Substitutions in a minibinder against a DUF4274 domain-containing protein

Our target was a DUF4274 domain-containing protein from Sphingomonadales.

Target sequence: MSDRRSAVAETESEQLLNEIGRLLMEDGEYSSEPTLLYAQLDHNMIGESIFKELGNQLLFRWPINQRLPYALLELWEAQDGQNRWSELEYVLRDGKFDVAYFYPDEIDPQEDVTERRERALQRHFGDKPIVYPPLPTEDELQSYGL

Starting binder sequence: MLVIIVALAIDEEKNIVRFRLVYGGSEYIIILTQDEDGNVTADIKVVDGNDEGVEEILDKLKEAKEKAKKEKKMLVKIVKYLAKLLKQ

The predicted pose of the binder on its target:
Amino acid sequence: MSDRRSAVAETESEQLLNEIGRLLMEDGEYSSEPTLLYAQLDHNMIGESIFKELGNQLLFRWPINQRLPYALLELWEAQDGQNRWSELEYVLRDGKFDVAYFYPDEIDPQEDVTERRERALQRHFGDKPIVYPPLPTEDELQSYGL
Amino acid sequence: MLVIIVALAIDEEKNIVRFRLVYGGSEYIIILTQDEDGNVTADIKVVDGNDEGVEEILDKLKEAKEKAKKEKKMLVKIVKYLAKLLKQ
Repeated sequence: MSDRRSAVAETESEQLLNEIGRLLMEDGEYSSEPTLLYAQLDHNMIGESIFKELGNQLLFRWPINQRLPYALLELWEAQDGQNRWSELEYVLRDGKFDVAYFYPDEIDPQEDVTERRERALQRHFGDKPIVYPPLPTEDELQSYGL
Repeated sequence: MLVIIVALAIDEEKNIVRFRLVYGGSEYIIILTQDEDGNVTADIKVVDGNDEGVEEILDKLKEAKEKAKKEKKMLVKIVKYLAKLLKQ
């Protein structure tokens, strides 16, 4: 009985965290750079952002694989109990990950999420400008006045 | 089951917010731009699925804009309110 439990077995959460790291490395242009995934989660809702450190710049990246947000929701739902984390900082460096969870009682409800994201970037990568991808061409978009 | 996914690219210098939305089985890229007169334009590309949800998304964007009017970081607030309205 004890020998089977001493075998290398990963929990669902550990399997999801490893999958998230693999999904972040699927970026064909920037597969090995230090990466921050910053995410907010709630029931059936997620906001996520990916940043890759390249020299003196941080590159904003869209998720390449649509599995990523669903893996995050599964990770969020795998929590036990009624006190669930609502924000995640997932750092990938040299093929290894480190994750930090933040709970609602640690978060000022008046604080803007973009300010929290900026502080997370500063904490992990220092003070670097963010480079965003080019805009789609006009012939790929339909425009609407709001 | 409704899944809403929002990833924000914010260019404050150009007064542009870009995000990806998964809603109603389809996926969109949406770009919000505010001009010098305060008018807001949404540019929408369907990147997966179909455009059947675009009309509803536009209705909710207009409602979100009204909620965000006069707020700081109005374009970011529009995205926040849109997500709440679609979650209903």

Every structure and change in binding here was predicted rather than measured, so take them as presumably sensible guesses.

The first design made two substitutions in the binder, V6→N/F19→I. V6, on the first strand, only grazed the target's E48, and F19, on the third, grazed its W62. Computed binding stayed about the same. N6 formed backbone hydrogen bonding with the target's E48 and also bonded to Q66, while I19 had no lasting contact. The binder's K87 slipped off the target's M45, so gains and losses may have cancelled. The starting binder remained the current lead.

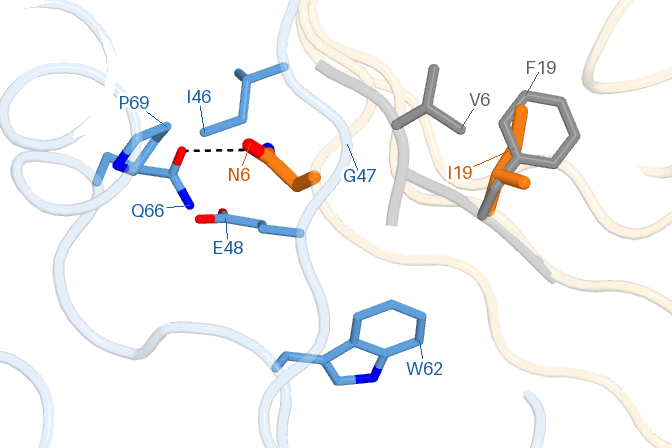
V6→N/F19→I near the target's E48, W62 and Q66, with old side chains in gray, new ones in orange and target residues in blue. Throughout, dashed lines are the polar contacts of just the one model drawn; only those that persist from model to model count as bonds in the text.

Next came I5→L, on the first strand, where isoleucine lightly brushed the target's I46 and E48. Computed binding hardly moved. L5 paired its backbone with both residues, but those bonds brought no evident advantage, and the substitution was set aside.

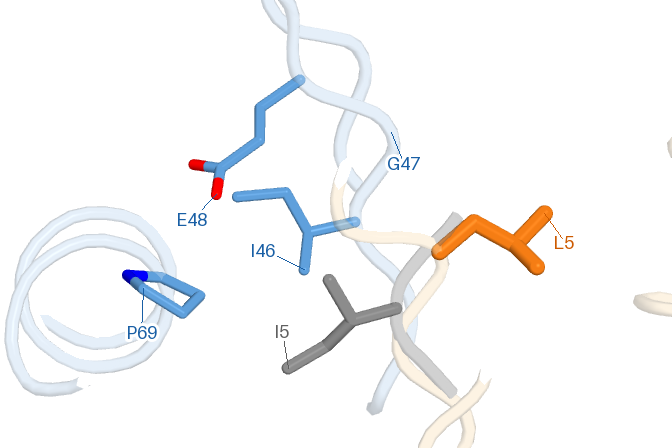
I5→L beside the target's I46, G47 and E48.

A42→N took us to the binder's fifth strand. The alanine had a backbone hydrogen bond with the target's Y144 and rested against its terminal L146. Computed binding went down. N42 held no steady contact, the binder's V40 lost its hold on L146, and its D43 lost a hydrogen bond to the target's S143. A polar amide probably suited this hydrophobic spot poorly and loosened the pairing with the target's tail. The alanine stayed.

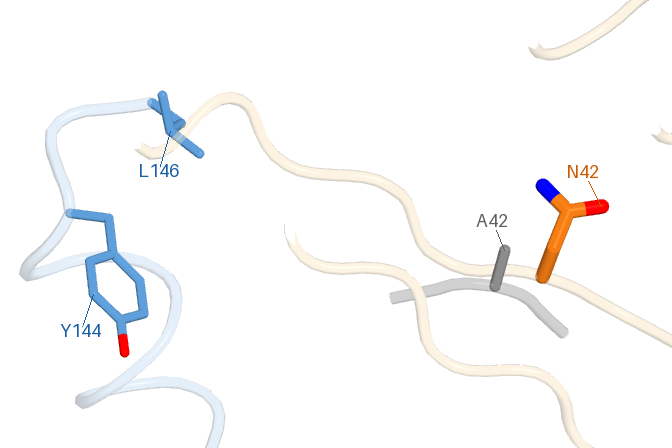
A42→N with the target's Y144 and L146.

In L2→Y/I5→A, both old residues had only glancing contacts: L2, in the binder's opening loop, with the target's N44, and I5 with its I46 and E48. Computed binding was essentially unchanged, and neither substitution was kept. Y2 still only skimmed N44, while A5 settled against the target's P69. Elsewhere the binder gained contacts with the target's P63 and Q66 and lost one with Y144, perhaps an even trade.

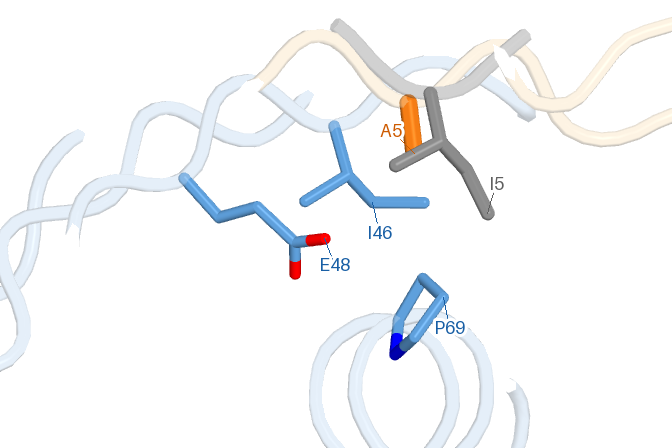
I5→A among the target's I46, E48 and P69.

A7→G removed a methyl group from the loop after the first strand, where alanine lay against the target's W62. Computed binding went up, and this design became the current lead. G7 now bonded backbone to backbone with the target's E48, although the binder's V54 left the target's Y144. Glycine can adopt backbone angles that are costly for other residues, and that freedom likely helped the first strand line up along the target's strand.

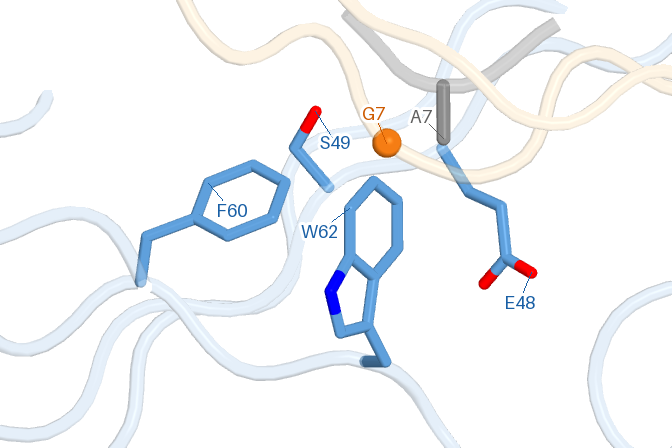
A7→G near the target's E48, S49, F60 and W62.

On that background, M74→P altered the start of the second helix, where methionine had no regular partner on the target. Computed binding held level. Proline found no partner either, and it is often tolerated in a helix's first turn, which may be why it mattered so little. It was not carried forward.

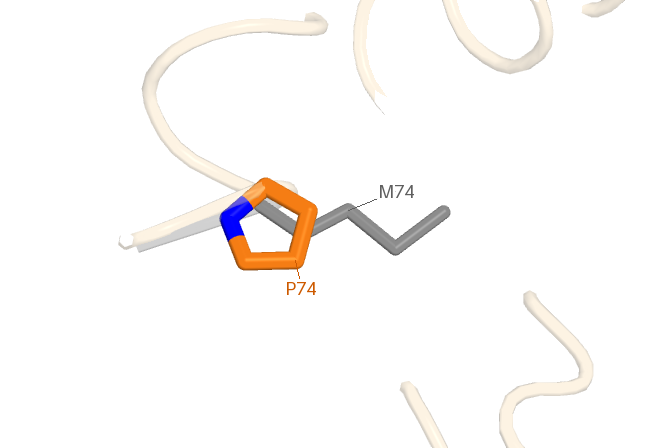
M74→P, with no target residue near enough to be drawn.

The following design was I5→R/V76→T. In the current lead, I5 paired its backbone with the target's I46 and E48, and V76, on the second helix, leaned on the target's T114. There was no real change in computed binding, so the lead stood. R5 preserved the pairing, touched the target's G47 and hydrogen-bonded to its Q40. T76 stayed against T114 and bonded to the target's D112, which also formed a salt bridge with the binder's K77. Such polar contacts may only have repaid the cost of displacing water.

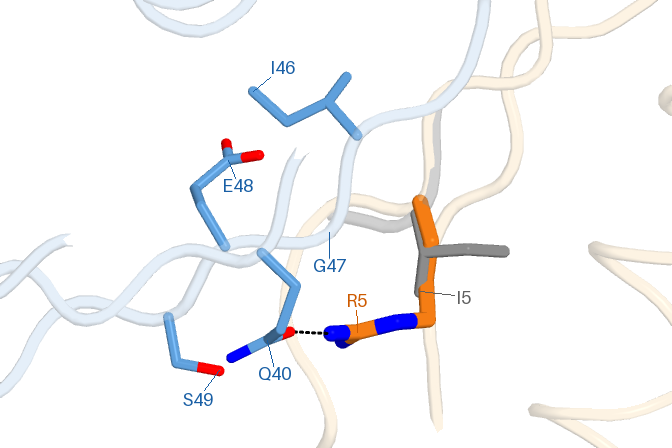
I5→R alongside the target's Q40, I46, G47 and E48.

V3→E/K45→Y involved the first and fifth strands. V3 had backbone bonds with the target's N44 and I46, and K45 lay against its E140. Computed binding came out much as before, and the pair was dropped. E3 kept a backbone bond only to N44, while Y45 covered the target's E140 and L141. The binder's opening residues also shifted, gaining contacts around the target's N44 and M45 but losing some at P69 and Y70. It looked more like a rearrangement than a tighter fit.

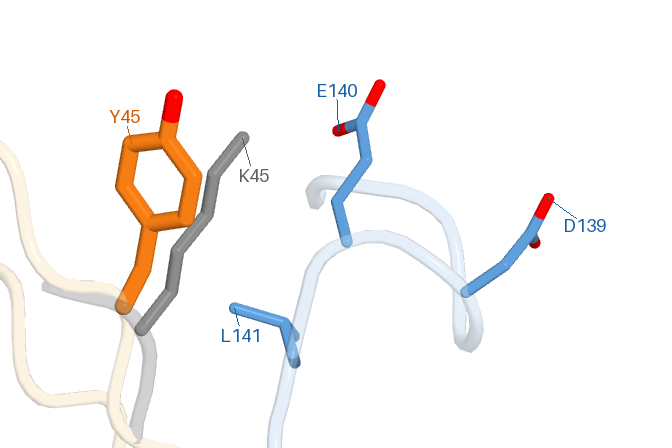
K45→Y next to the target's D139, E140 and L141.

Then came L2→E/D43→S. The binder's L2 by now rested on the target's N44 and Y70, while its D43, on the fifth strand, touched the target's L141 and S143 and hydrogen-bonded to the latter. With this pair, computed binding went down, and the lead was unchanged. E2 made only faint contacts, and S43 kept the hydrogen bond and the L141 contact but sat less snugly against S143. Replacing leucine with a charge beside an aromatic ring was a plausible cause, though either substitution could have been responsible.

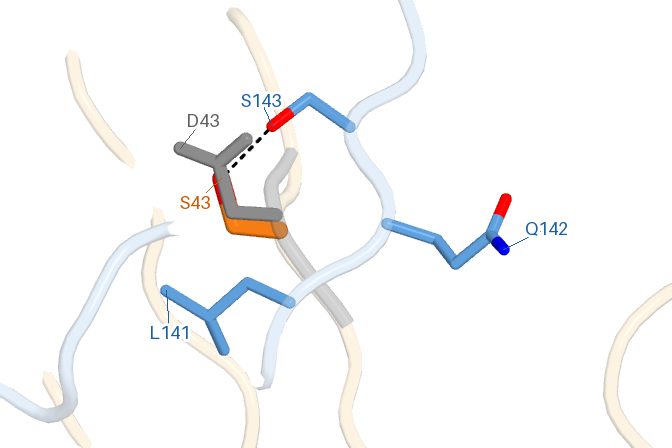
D43→S by the target's L141, Q142 and S143.

V3→I added a single carbon to the first-strand residue whose backbone paired with the target's N44 and I46. Computed binding fell, so valine was retained. I3 made the same backbone bonds, but the binder's A83 and K87, on the second helix, both lost contact with the target's M45. The extra bulk may have nudged that helix away from the methionine.

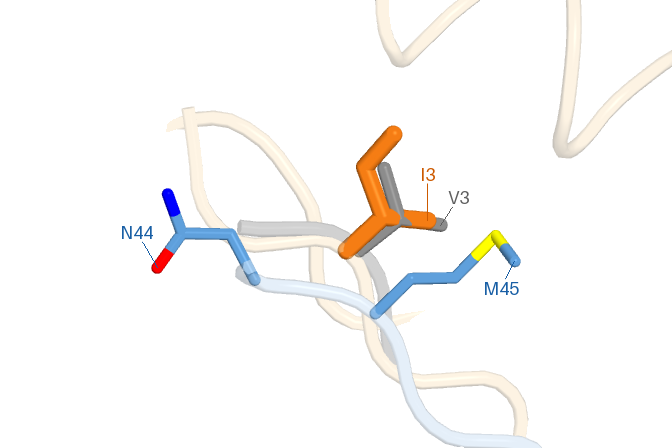
V3→I with the target's N44 and M45.

R18→Q sat on the third strand, where arginine lay across the target's W62 and L135 and hydrogen-bonded to the backbone of its P133 and P134. Here computed binding went up, and Q18 joined G7 in the current lead. Glutamine gave up those hydrogen bonds but kept W62 and L135 and added the target's P136, while the binder's A9 also reached W62. This largely hydrophobic patch seemed to prefer a shorter, neutral side chain to a long, charged one.

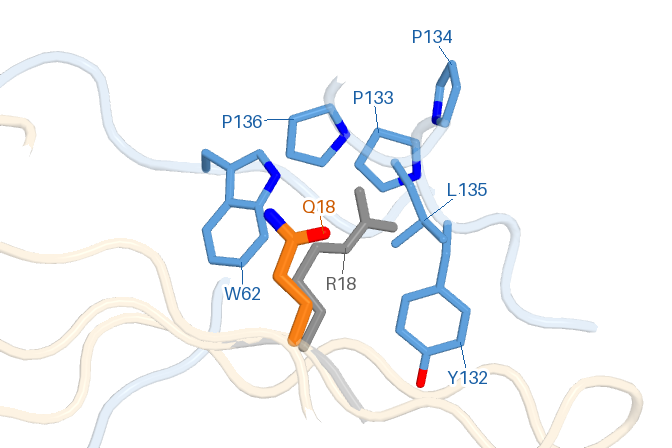
R18→Q amid the target's W62, P133, P134, L135 and P136.

Q18→A shortened the same side chain again, replacing the glutamine that touched the target's W62, L135 and P136. Computed binding went down. Alanine reached only L135, and the binder's A9 came away from W62 as other contacts reshuffled. The position apparently needed enough length to span the patch, and glutamine stayed.

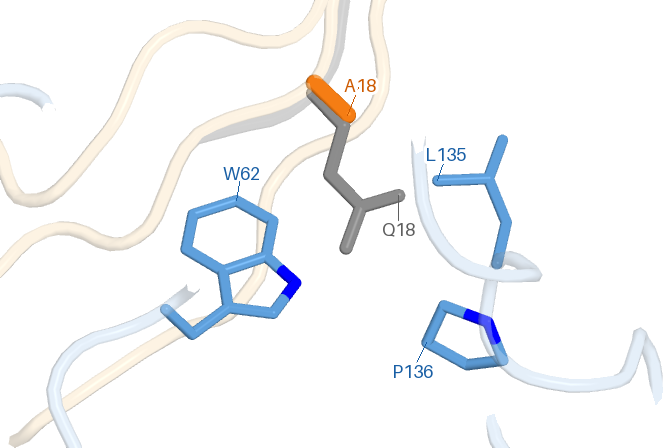
Q18→A facing the target's W62, L135 and P136.

In V6→K/K80→E, the valine on the first strand had been touching the target's P63, while the lysine on the second helix had no stable contact. Computed binding rose, and both substitutions entered the current lead. K6 still lay against P63, and E80 met the target's V113 and hydrogen-bonded to its backbone. The binder also gained contacts with the target's Y132, D112 and N44, and lost a bond to its Q66. An acidic side chain can accept a hydrogen bond from an exposed backbone amide at the start of a helix, which might explain the gain, but neither substitution was tested alone.

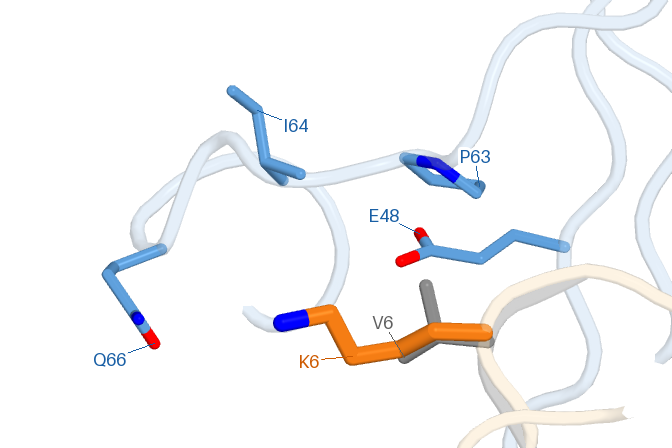
V6→K near the target's E48, P63, I64 and Q66.

V40→N/V76→N replaced two valines with amides. V40, on the fifth strand, held the target's L146 through backbone pairing and close contact, and V76 touched its D112 and T114. Computed binding showed little difference, and the valines stayed. N40 did what valine had done, and N76 hydrogen-bonded to D112 and T114. Among other shifts, however, the binder's E80 let go of the target's V113, so the new bonds may simply have replaced an old one.

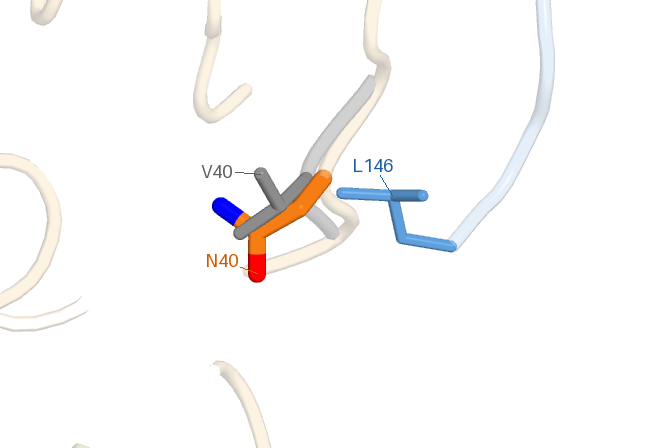
V40→N beside the target's L146.

One step along the fifth strand, T41→V changed a residue with only marginal contact to the target's S143 and Y144. Computed binding remained about where it was. Valine was just as peripheral, suggesting that the threonine's hydroxyl did little for the interface. The lead kept T41.

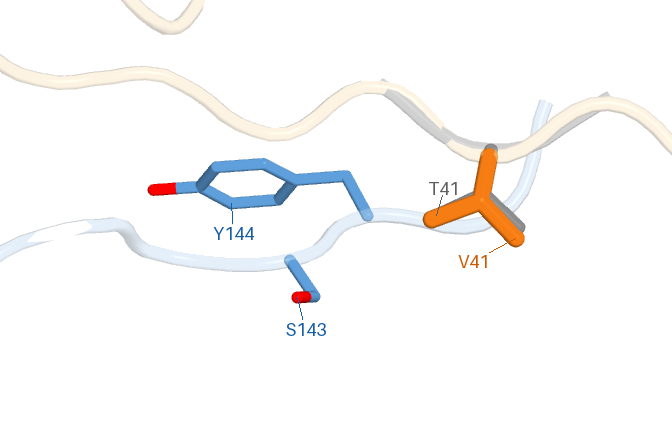
T41→V with the target's S143 and Y144.

A42→L returned to the alanine that paired with the backbone of the target's Y144 and touched its L146. Computed binding was comparable to that of the current lead, which stayed in place. Leucine preserved both contacts and also leaned on Y144, with small gains and losses elsewhere. Since leucine is similar in shape to asparagine, the earlier drop at this position probably reflected polarity or backbone preference more than size.

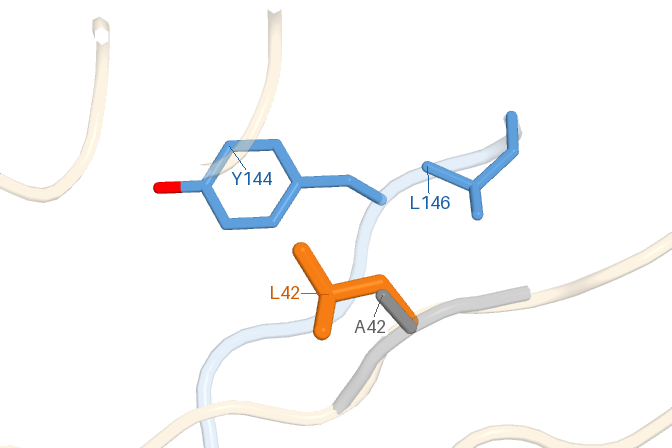
A42→L against the target's Y144 and L146.

A9→P was on the second strand, where alanine nestled among the target's aromatic F60, W62 and Y132. This left computed binding much the same. Proline touched the same rings, so either compact, nonpolar residue appeared to fit, and alanine was retained.

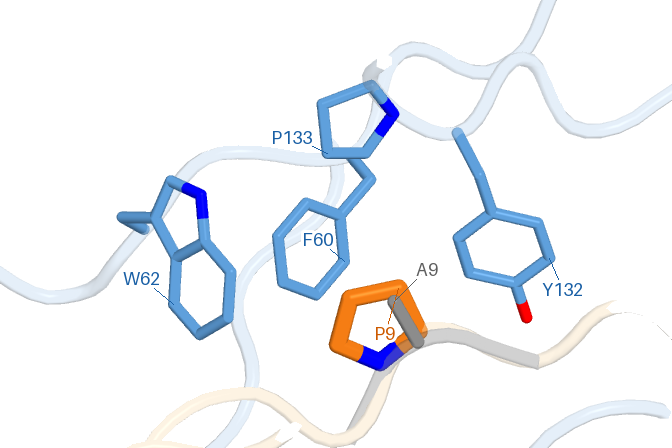
A9→P among the target's F60, W62 and Y132.

L32→I/I44→R changed the fourth and fifth strands. L32 scarcely reached the target's L146, while I44 paired its backbone with the target's Q142 and lay against Y144. Computed binding did not shift appreciably, and neither substitution was adopted. I32 had no persistent contact. R44 kept the old contacts and added hydrogen bonds to Q142 and Y144, although the binder's I31 lost the target's L141. Arginine's long hydrocarbon stem presumably stood in for isoleucine.

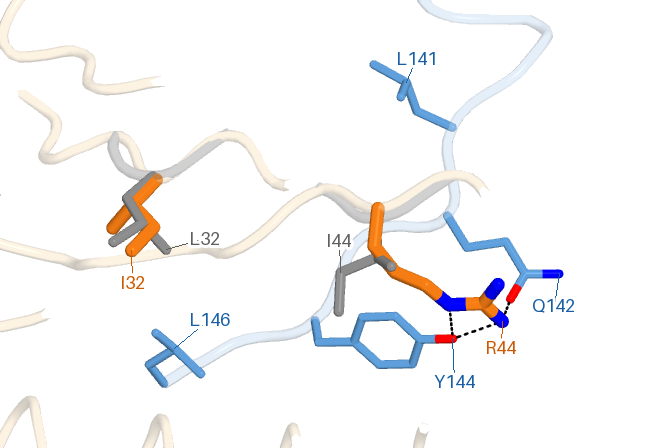
L32→I/I44→R near the target's L141, Q142, Y144 and L146.

I4→L moved the branch point of a first-strand side chain that sat against the target's I46, P69 and Y70. Computed binding was about level, and isoleucine stayed. Leucine kept I46 and P69 and exchanged Y70 for the target's E48, apparently an equivalent fit.

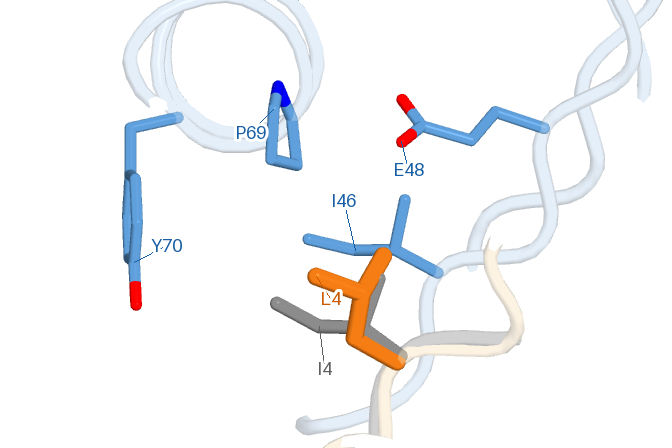
I4→L with the target's I46, E48, P69 and Y70.

The best design overall therefore carried V6→K/A7→G/R18→Q/K80→E. Its computed binding was far above that of the starting binder, and its interface was predicted with confidence.

Final binder sequence: MLVIIKGLAIDEEKNIVQFRLVYGGSEYIIILTQDEDGNVTADIKVVDGNDEGVEEILDKLKEAKEKAKKEKKMLVKIVEYLAKLLKQ

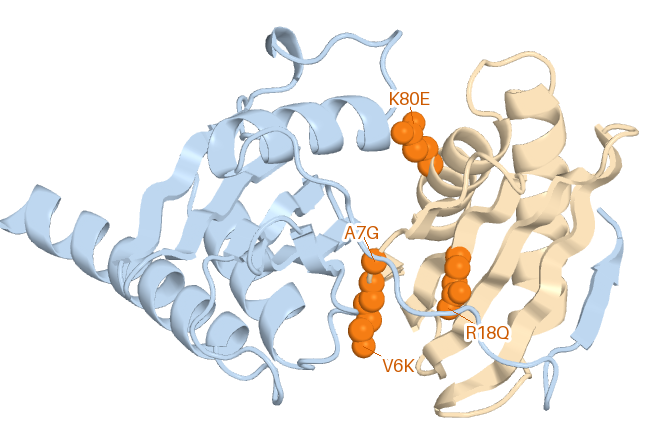
The whole final complex, with the target in pale blue, the binder in pale orange and the side chains that differ from the start as orange spheres.

So what did this target want from a binder? The predictions favored backbone pairing along two stretches. The binder's V3, I5 and G7 paired with the target's N44, I46 and E48, and its V40, A42 and I44 paired with the target's L146, Y144 and Q142. Glycine was preferred to alanine at binder position 7, and valine to isoleucine at 3. Position 42 did best with a nonpolar residue, alanine or leucine, whereas 5, 40 and 44 tolerated polar replacements that preserved the pairing.

Around those strands, the predictions favored uncharged side chains on the target's hydrophobic patches: isoleucine or leucine at binder position 4 against I46 and P69, a compact residue at 9 among the aromatic rings, and glutamine at 18 between W62 and P136. Charges sat well elsewhere, with the binder's K73 and K87 forming salt bridges to the target's D112 and D42, though neither lysine was varied. K6 and E80 were favored as a pair.

The things to avoid, by these predictions, were asparagine at binder position 42, isoleucine at 3, arginine or alanine at 18, and glutamate at 2 combined with serine at 43. Extra hydrogen bonds often left computed binding unchanged, and keeping the strands paired and the hydrophobic patches covered seemed to matter more.